# Designing an antibody Fv against an Aliarcobacter response regulator

The target was a response regulator from Aliarcobacter, possibly a single domain of it.

Target: MHFSKQNVLIVEDDIETLEIMTEVFEPIFFKVYQAKDGYEAIENFQKNKIDVILCDINIPKLNGLDVVNNIRKANNDVVIIMVSAYSDSETLLKALNSVIQGYIVKPITSNKVKNILEKIDYHQNKDHPNQKIKLNDFITLDLLNSSS

Starting Fv (numbered sequentially along each chain, with H: marking heavy and L: light residues, and target residues unprefixed): VH: QVQLQQSDAELVKPGASVKISCKASGYTFTYFGMHWAKQKPEQGLEWIGYISMFFSISKYNEKFKGKATLTADKSSSTAYMQLNSLTSEDSAVYFCKRSRYAHWGQGTTLTVSS VL: DIQMTQSPASLSVSVGETVTITCRASENIYNDVAWYQQKQGKSPQLLVYAASNLGDGVPSRFSGSGSGTQYSLKINSLQSEDFGSYYCQHDLKPSYTFGGGTRLEIK

A model of the two together, with the target as the first chain:
């Protein structure tokens, strides 16, 4: 899988965090879409081809959990990753395992990003666990270089 | 607010090397990449390359591979561009630029004269 | 690499006129284009980002538009301080190429 051909939606109401997340993920994905609240998140998801959602739990209007539930009513294929503060309940995040494919706890670090990208790839490509994945021109995960 | 302060103008001999600095303040240096651009008066702006402190990688315009080397010092929030094997064609103003919202340094004039 | 073809290369106009500068990308850049103004001896300054968003403190006589491969910067009712050089740049993927620039001069 090549993330540079995929689009990501980042849902975050804190402008500084949204800028940081956009900067971090922009070189990885083809296009980064931004939403500052739950209604914008749903609108962007409906108007654009979104392959991955990174959604903060605490956002205004329609919170992150409601966004997830709304999207899952009609789409079970999009990969959803929750973004949480350290103070958010780990038990709540784990209870979402049936509807989300992972979570990342702030602050964002390069290791956390690499780990979540591997989880996203695993979900999208369960039949190819050992294939080499080129994330973009800057980053390559080498799982297996093969013709299969 | 966001500021990018570049080192002073340089006058150097052909064949020498120079290292231009770009000190950042007003934001979290390690999350944002730093771009570099060259401007000769009659050629407009050329993109040289980009350094990501977050991923510890650099990307270069093919034209500048071997000419430019991009580095950074996270502890001083300073990005660097080294230019090697200088010729008169390297005489230009060089800018650093943050990757988002396009904050620019003030420019560093490099003059290469024999 | 994505090429940015900017036109015109230069333009001689009077104060009060309306100016349009265009930039064509060699492929879809999904509105990932910025416009910069550069006055002689100064660093470039952001005018427009993401095709149509004005930068902070930019006068409303500036506007950006476009989609796909075609983008424009419009200056309504040109002022004397608007003379200088203008550049587009895409920020979709490396290399982040600039347009060739437009020199806007007093007629």
């Amino acid at each position: 899988m090549h993330f540079s051909k995929q689009n990501v939606l980042i849902v975050e109401d804190d402008i500084e965090t949204l800028e940081i997340m956009t900067e971090v993920f922009e070189p990885i994905f083809f296009k980064v879409y931004q939403a500052k609240d739950g209604y914008e998140a749903i609108e962007n998801f409906q108007k654009n081809k979104i392959d991955v959602i990174l959604c903060d739990i605490n956002i205004p209007k329609l919170n992150g959990l409601d966004v997830v539930n709304n999207i899952r009513k009609a789409n079970n294929d999009v990969v959803i990753i929750m973004v949480s503060a350290y103070s958010d309940s780990e038990t709540l995040l784990k209870a979402l395992n049936s509807v989300i494919q992972g979570y990342i706890v702030k602050p964002i670090t390069s290791n956390k990003v690499k780990n979540i990208l591997e989880k996203i790839d695993y979900h999208q490509n369960k039949d190819h666990p050992n294939q080499k994945i080129k994330l973009n021109d800057f980053i390559t995960l080498d799982l297996l270089n093969s013709s299969s | 607010q966001v500021q990018l302060q570049q080192s002073d103008a340089e006058l150097v001999k052909p064949g020498a090397s120079v290292k231009i600095s770009c000190k950042a303040s007003g934001y979290t240096f390690t999350y944002f990449g730093m771009h570099w651009a060259k401007q000769k008066p009659e050629q407009g702006l050329e993109w040289i390359g980009y350094i990501s402190m977050f991923f510890s990688i650099s990307k270069y315009n093919e034209k500048f591979k071997g000419k430019a080397t991009l580095t950074a010092d996270k502890s001083s929030s300073t990005a660097y561009m080294q230019l090697n094997s200088l010729t008169s064609e390297d005489s230009a103003v060089y800018f650093c630029k943050r990757s988002r919202y396009a904050h620019w340094g003030q420019g560093t004039t490099l003059t290469v004269s024999s | 690499d994505i090429q940015m073809t900017q036109s015109p290369a230069s333009l001689s106009v009077s104060v009060g006129e309306t100016v349009t500068i265009t930039c064509r990308a060699s492929e879809n850049i999904y509105n990932d284009v910025a416009w910069y103004q550069q006055k002689q001896g100064k660093s470039p300054q952001l005018l427009v980002y993401a095709a149509s968003n004005l930068g902070d403190g930019v006068p409303s006589r500036f506007s950006g538009s476009g989609s796909g491969t075609q983008y424009s910067l419009k200056i309504n009712s040109l002022q004397s301080e608007d003379f200088g050089s203008y550049y587009c740049q895409h920020d979709l993927k490396p290399s982040y190429t600039f347009g060739g620039g437009t020199r806007l001069e007093i007629k």

All structures and binding changes here were predicted computationally, and none was confirmed by measurement.

## The heavy-chain loops and L:Pro94

The first mutant was H:Arg100Lys + H:Tyr101Arg, in CDR-H3. H:Arg100 lay against Thr22 and formed a salt bridge with Glu26, while H:Tyr101 hydrogen-bonded to Glu19 on the same helix. Predicted association was on par with the starting design, which was kept. The lysine preserved the Glu26 bridge and the new arginine paired with Glu19, apparently trading one workable polar contact for another.

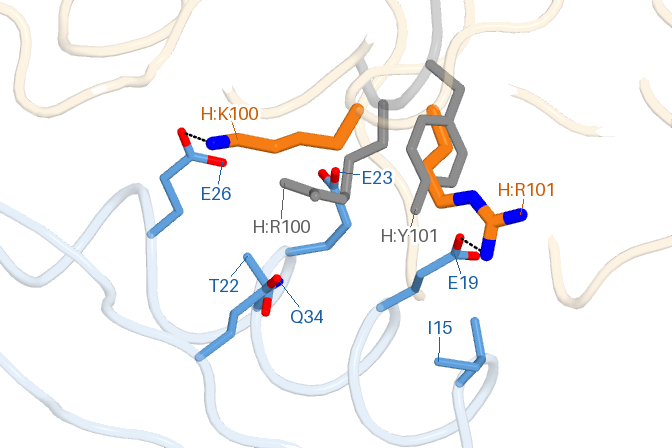
H:Arg100Lys + H:Tyr101Arg near Glu19, Thr22 and Glu26, with old side chains in gray, new ones in orange and target residues in blue. Here and below, any dashes link polar atoms that lie close in one sampled model; the text counts only contacts that most of the models share.

H:Phe55Trp replaced a CDR-H2 ring that rested on Ile28, Val113 and Ile139. The interface was predicted to become stronger, and this became the best design so far. Tryptophan kept those contacts, reached Ser110 and Lys114, and hydrogen-bonded to the Val24 backbone. Its larger ring probably covered this mostly hydrophobic patch better, while supplying an NH donor that phenylalanine lacks.

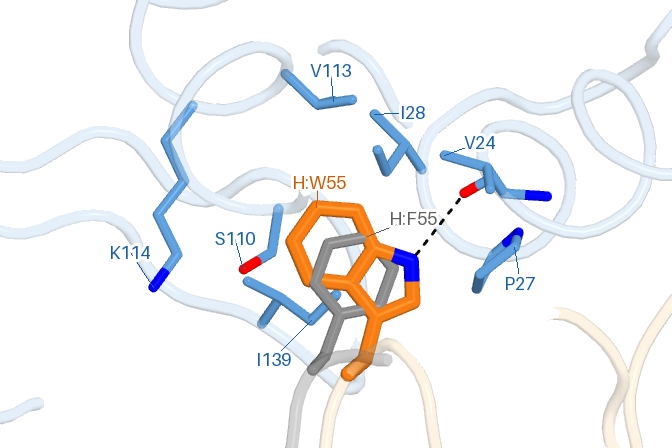
H:Phe55Trp among Val24, Ile28, Ser110, Val113 and Lys114.

L:Pro94Tyr changed a CDR-L3 residue that by then had no stable target contact. The mutant was expected to match the best design so far and was not adopted. Tyrosine reached Asn136 and Asp137, and L:Lys93 gained a hydrogen bond to the Phe30 backbone. Losses elsewhere, including the bond from H:Trp55 to Val24, may have cancelled those gains.

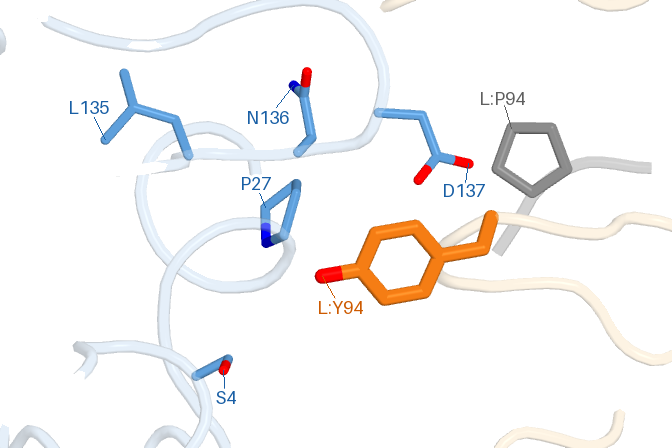
L:Pro94Tyr near Asn136 and Asp137, with the old binder overlaid on the new pose.

H:Arg100His returned to the arginine that touched Thr22 and paired with Glu26. In the prediction, this binder underperformed the best design so far and was dropped. Histidine hydrogen-bonded to Glu23 and Glu26 but made no salt bridge, and H:Tyr101 slipped off Glu19. Since lysine had been tolerated in the first mutant, this position likely needed a long, reliably positive side chain.

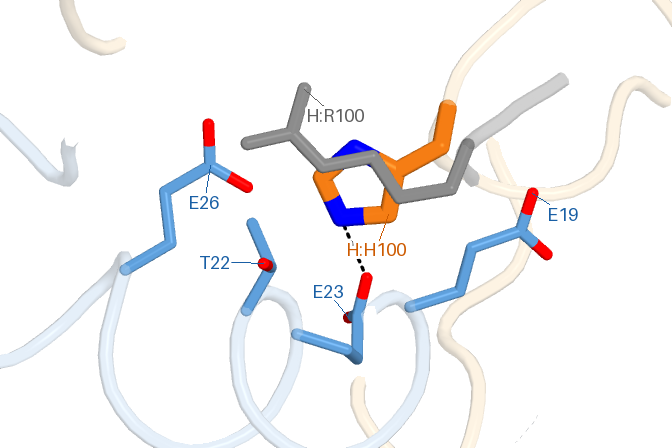
H:Arg100His beside Thr22, Glu23 and Glu26.

Next came H:Gly33Asp + H:Tyr101Phe. The CDR-H1 glycine hydrogen-bonded to Glu23 through its backbone, and the tyrosine leaned on Glu19. Computed association was disfavored relative to the best design so far, so neither replacement stayed. Aspartate kept the backbone bond but put a negative charge beside Glu23, while phenylalanine made no lasting contact. Repulsion and the lost Glu19 contact could each have contributed.

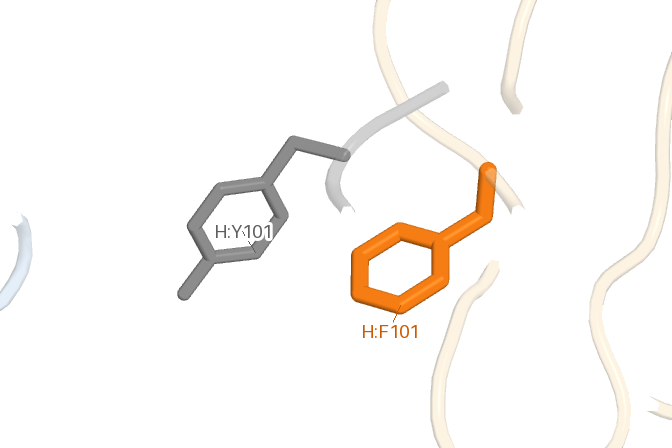
H:Tyr101Phe, with the old binder overlaid on the new pose and no target residue close enough to draw.

## CDR-H1 and the light-chain surface

In H:Tyr31Gln + L:Tyr49Arg + L:Leu92Lys, the original H:Tyr31 lay on Ile20 and hydrogen-bonded to the backbone of Ile108, in a target loop. Framework residue L:Tyr49 only grazed Lys36, as L:Leu92 did Glu26 and Phe30. The modelled interface became neither stronger nor weaker, and the mutant was set aside. Glutamine kept Ile20 but lost the Ile108 bond, and the arginine remained peripheral. A new bond from L:Lys92 to the Phe30 backbone and a salt bridge from H:Arg98 to Glu16 may have compensated.

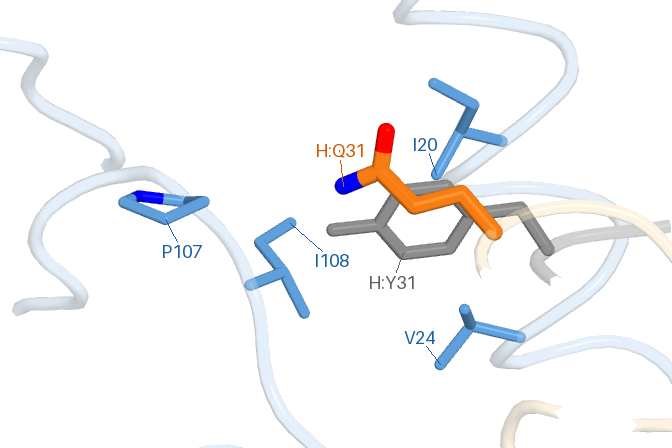
H:Tyr31Gln near Ile20 and Ile108.

H:Phe32Tyr + L:Tyr96Arg altered a ring lying across Glu19, Ile20 and Glu23, and a CDR-L3 tyrosine with no consistent contact. The mutant was predicted to outperform the best design so far, and both replacements were carried forward. H:Tyr32 touched the same residues as before, while L:Arg96 formed a salt bridge with Glu26. That added charge pair was the likelier explanation, although neither replacement was tested alone.

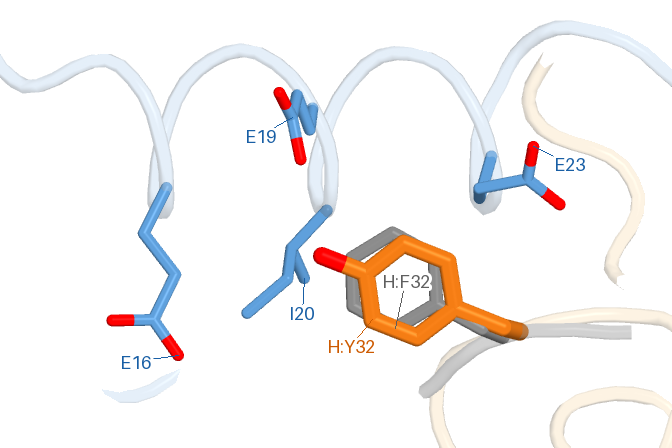
H:Phe32Tyr against Glu19, Ile20 and Glu23.

H:Ile57Pro + H:Ser99His + L:Lys93Gln spanned both chains. H:Ile57 rested on Leu143, and H:Ser99 hydrogen-bonded to Glu23. L:Lys93 paired with the charge of Glu26 and bonded to the backbones of Glu26, Phe29 and Phe30. This binder fell far short of the best design so far in the prediction and was discarded. Proline lost Leu143, histidine bonded to Glu26 instead of Glu23, and glutamine retained only the Glu26 backbone bond. Losing hydrophobic packing and a well-connected positive charge together was probably costly.

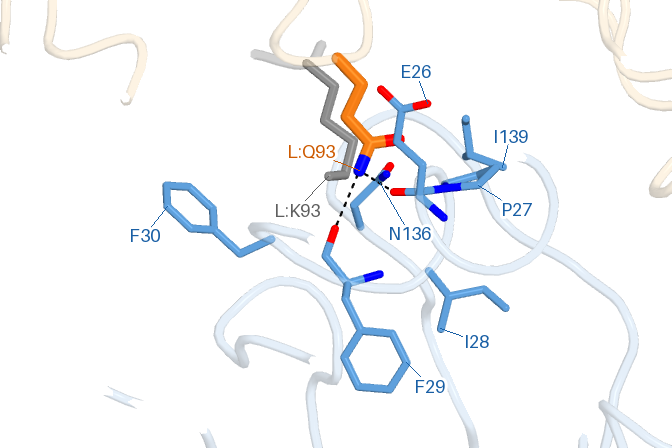
L:Lys93Gln near Glu26, Pro27, Phe29 and Phe30.

L:Val33Leu changed a CDR-L1 residue that did not regularly touch the target. Predicted association was level with the best design so far, and valine stayed. Leucine made no stable contact either, so the extra bulk presumably mattered little to the interface.

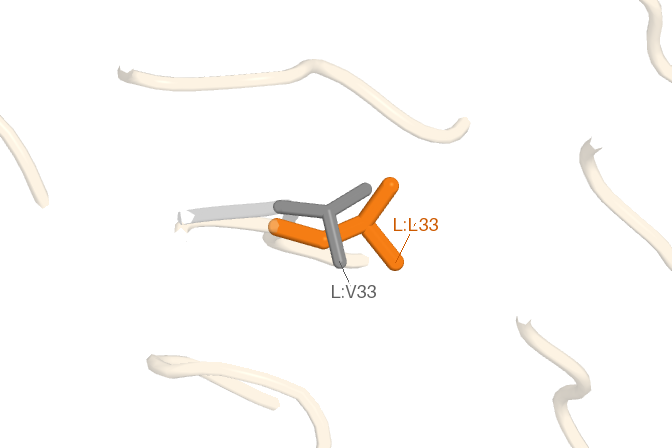
L:Val33Leu, with no target residue close enough to draw.

## CDR-H2 and its partner loops

H:Tyr31Phe + H:Phe54Asn + H:Ile57Leu involved the tyrosine bonded to Ile108, the isoleucine on Leu143, and a phenylalanine packed against Val24, Thr109, Ser110 and Val113. The interface was predicted to become far weaker, and the mutant was dropped. It could not be placed confidently on the target, so its contacts were unknown. An earlier mutant had tolerated losing the Ile108 bond, which made the small, polar asparagine at H:54 a plausible but unproven cause.

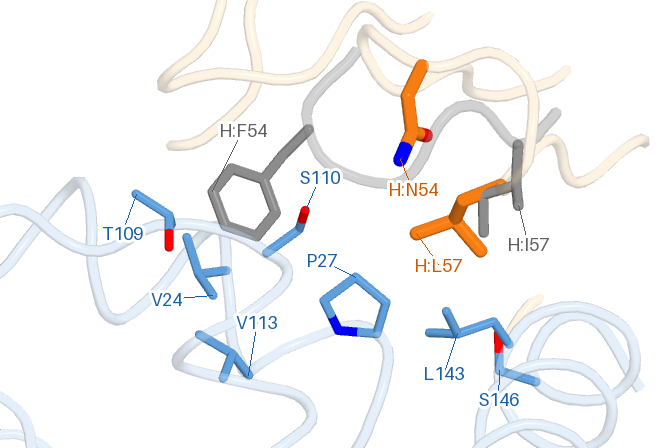
H:Phe54Asn + H:Ile57Leu near Val24, Val113 and Leu143, with the mutant overlaid on the earlier design's pose.

H:Met53Pro + L:Asp91Tyr + L:Pro94Thr changed residues on the fringe. H:Met53 had no stable contact, L:Asp91 brushed Glu26, and L:Pro94 brushed Ser146. The mutant was expected to surpass the best design so far, and all three replacements were kept. Threonine settled against Pro27, while H:Pro53 stayed clear of the target and L:Tyr91 only skimmed Glu26. These modest contacts did not fully explain the gain. Removing a negative charge near Glu26, or stiffening CDR-H2 with proline, may also have helped.

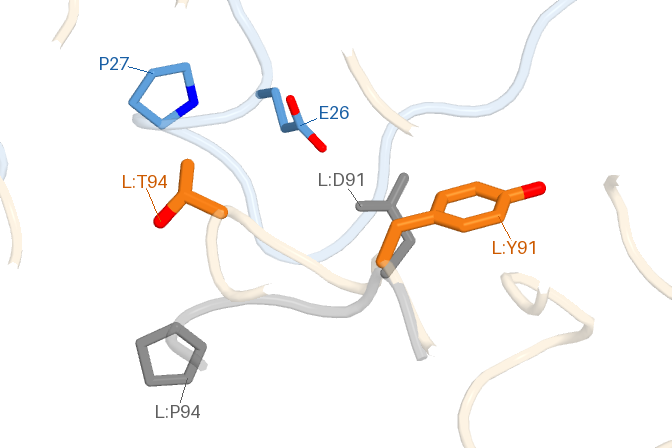
L:Pro94Thr + L:Asp91Tyr near Glu26 and Pro27, with the old binder overlaid on the new pose.

H:Trp55Phe + L:Tyr30Asn replaced two aromatics. The tryptophan bonded to the Val24 backbone and packed on Ile28, Ser110, Val113, Lys114 and Leu143, while the tyrosine covered Phe30 and Lys31. This binder was computed to underperform the best design so far by a wide margin and was not kept. Phenylalanine lost the bond and shifted toward Pro27 and Leu144, away from the helix carrying Val113. Asparagine bonded to Lys31 but gave up Phe30. The result agreed with the earlier preference for tryptophan, though L:Asn30 may have shared the cost.

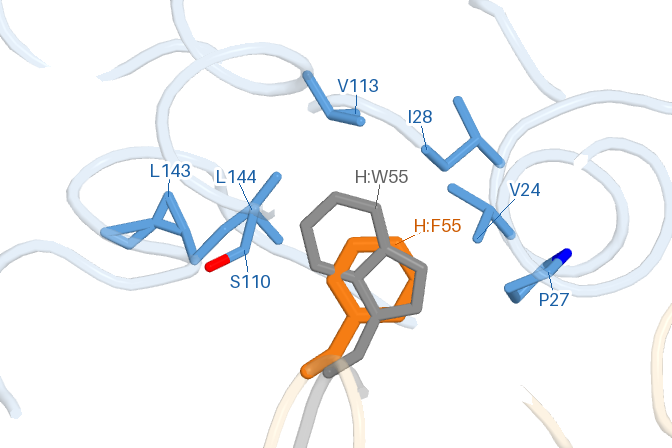
H:Trp55Phe among Val24, Pro27, Ile28, Val113 and Leu144.

In H:Tyr31Gln + H:Phe54Ile, the outgoing tyrosine touched Ile20 and bonded to Ile108, and the phenylalanine covered Val24, Thr109 and Ser110. Predicted association was strongly disfavored relative to the best design so far, which stood. Glutamine held only Ile20, isoleucine held only Val24, and H:Ile57 lost Leu143. The same glutamine had been tolerated in different company, suggesting that H:54 needed a broad ring rather than hydrophobicity alone, or that the neighboring losses compounded.

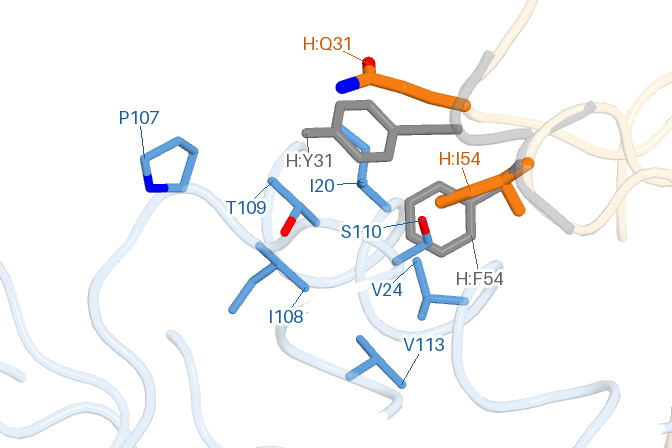
H:Phe54Ile + H:Tyr31Gln near Ile20, Val24, Ile108, Thr109 and Ser110.

## Around Glu23 and Glu26

H:Ser99Asp + L:Tyr91Gly replaced the serine hydrogen-bonded to Glu23 and the tyrosine skimming Glu26. The modelled interface became much weaker, and the mutant was set aside. Aspartate exchanged the hydrogen bond for a like charge beside Glu23, glycine made no contact, and L:Asp32 ended up near Glu26. Repulsion from the acidic helix was the likely problem, although glycine may also have loosened CDR-L3.

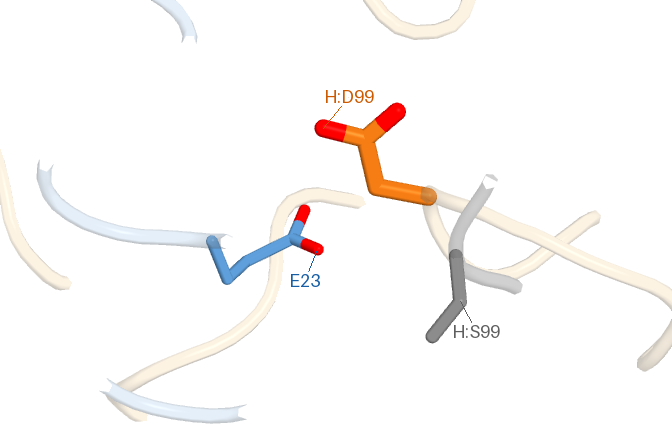
H:Ser99Asp beside Glu23.

## What the target wants from a binder

The best design overall carried H:Phe32Tyr + H:Met53Pro + H:Phe55Trp + L:Asp91Tyr + L:Pro94Thr + L:Tyr96Arg. It was predicted to bind far better than the start, with a confidently modelled interface.

Final Fv: VH: QVQLQQSDAELVKPGASVKISCKASGYTFTYYGMHWAKQKPEQGLEWIGYISPFWSISKYNEKFKGKATLTADKSSSTAYMQLNSLTSEDSAVYFCKRSRYAHWGQGTTLTVSS VL: DIQMTQSPASLSVSVGETVTITCRASENIYNDVAWYQQKQGKSPQLLVYAASNLGDGVPSRFSGSGSGTQYSLKINSLQSEDFGSYYCQHYLKTSRTFGGGTRLEIK

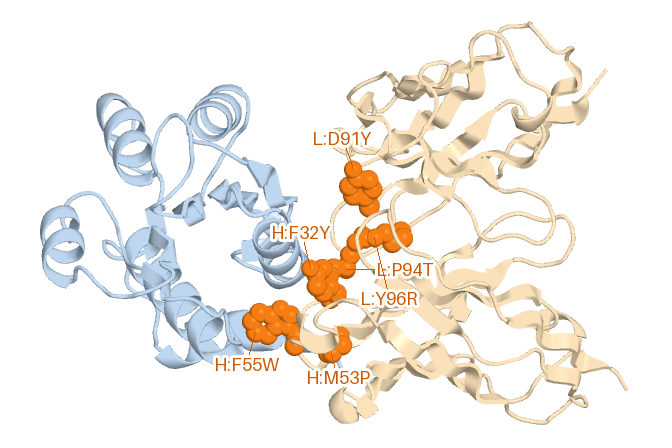
The final complex, with the target in pale blue, the binder in pale orange and side chains that differ from the start as orange spheres.

On the patch around Val24, Ile28 and Val113, the predictions favored large aromatics: tryptophan at H:55, the only gain traced to a single replacement, and phenylalanine at H:54, with H:Ile57 alongside on Leu143. H:Tyr31 and H:Tyr32 covered Ile20, while L:Tyr30 covered Phe30.

Along the acidic helix, they favored positive charges facing Glu26, from arginine or lysine at H:100 and arginine at L:96, with L:Lys93 nearby. Glu23 was best met by the small, neutral hydrogen-bond donors H:Gly33 and H:Ser99.

The predictions disfavored histidine at H:100 and, in combined mutants, aspartate beside Glu23 or smaller side chains at H:54 and H:55.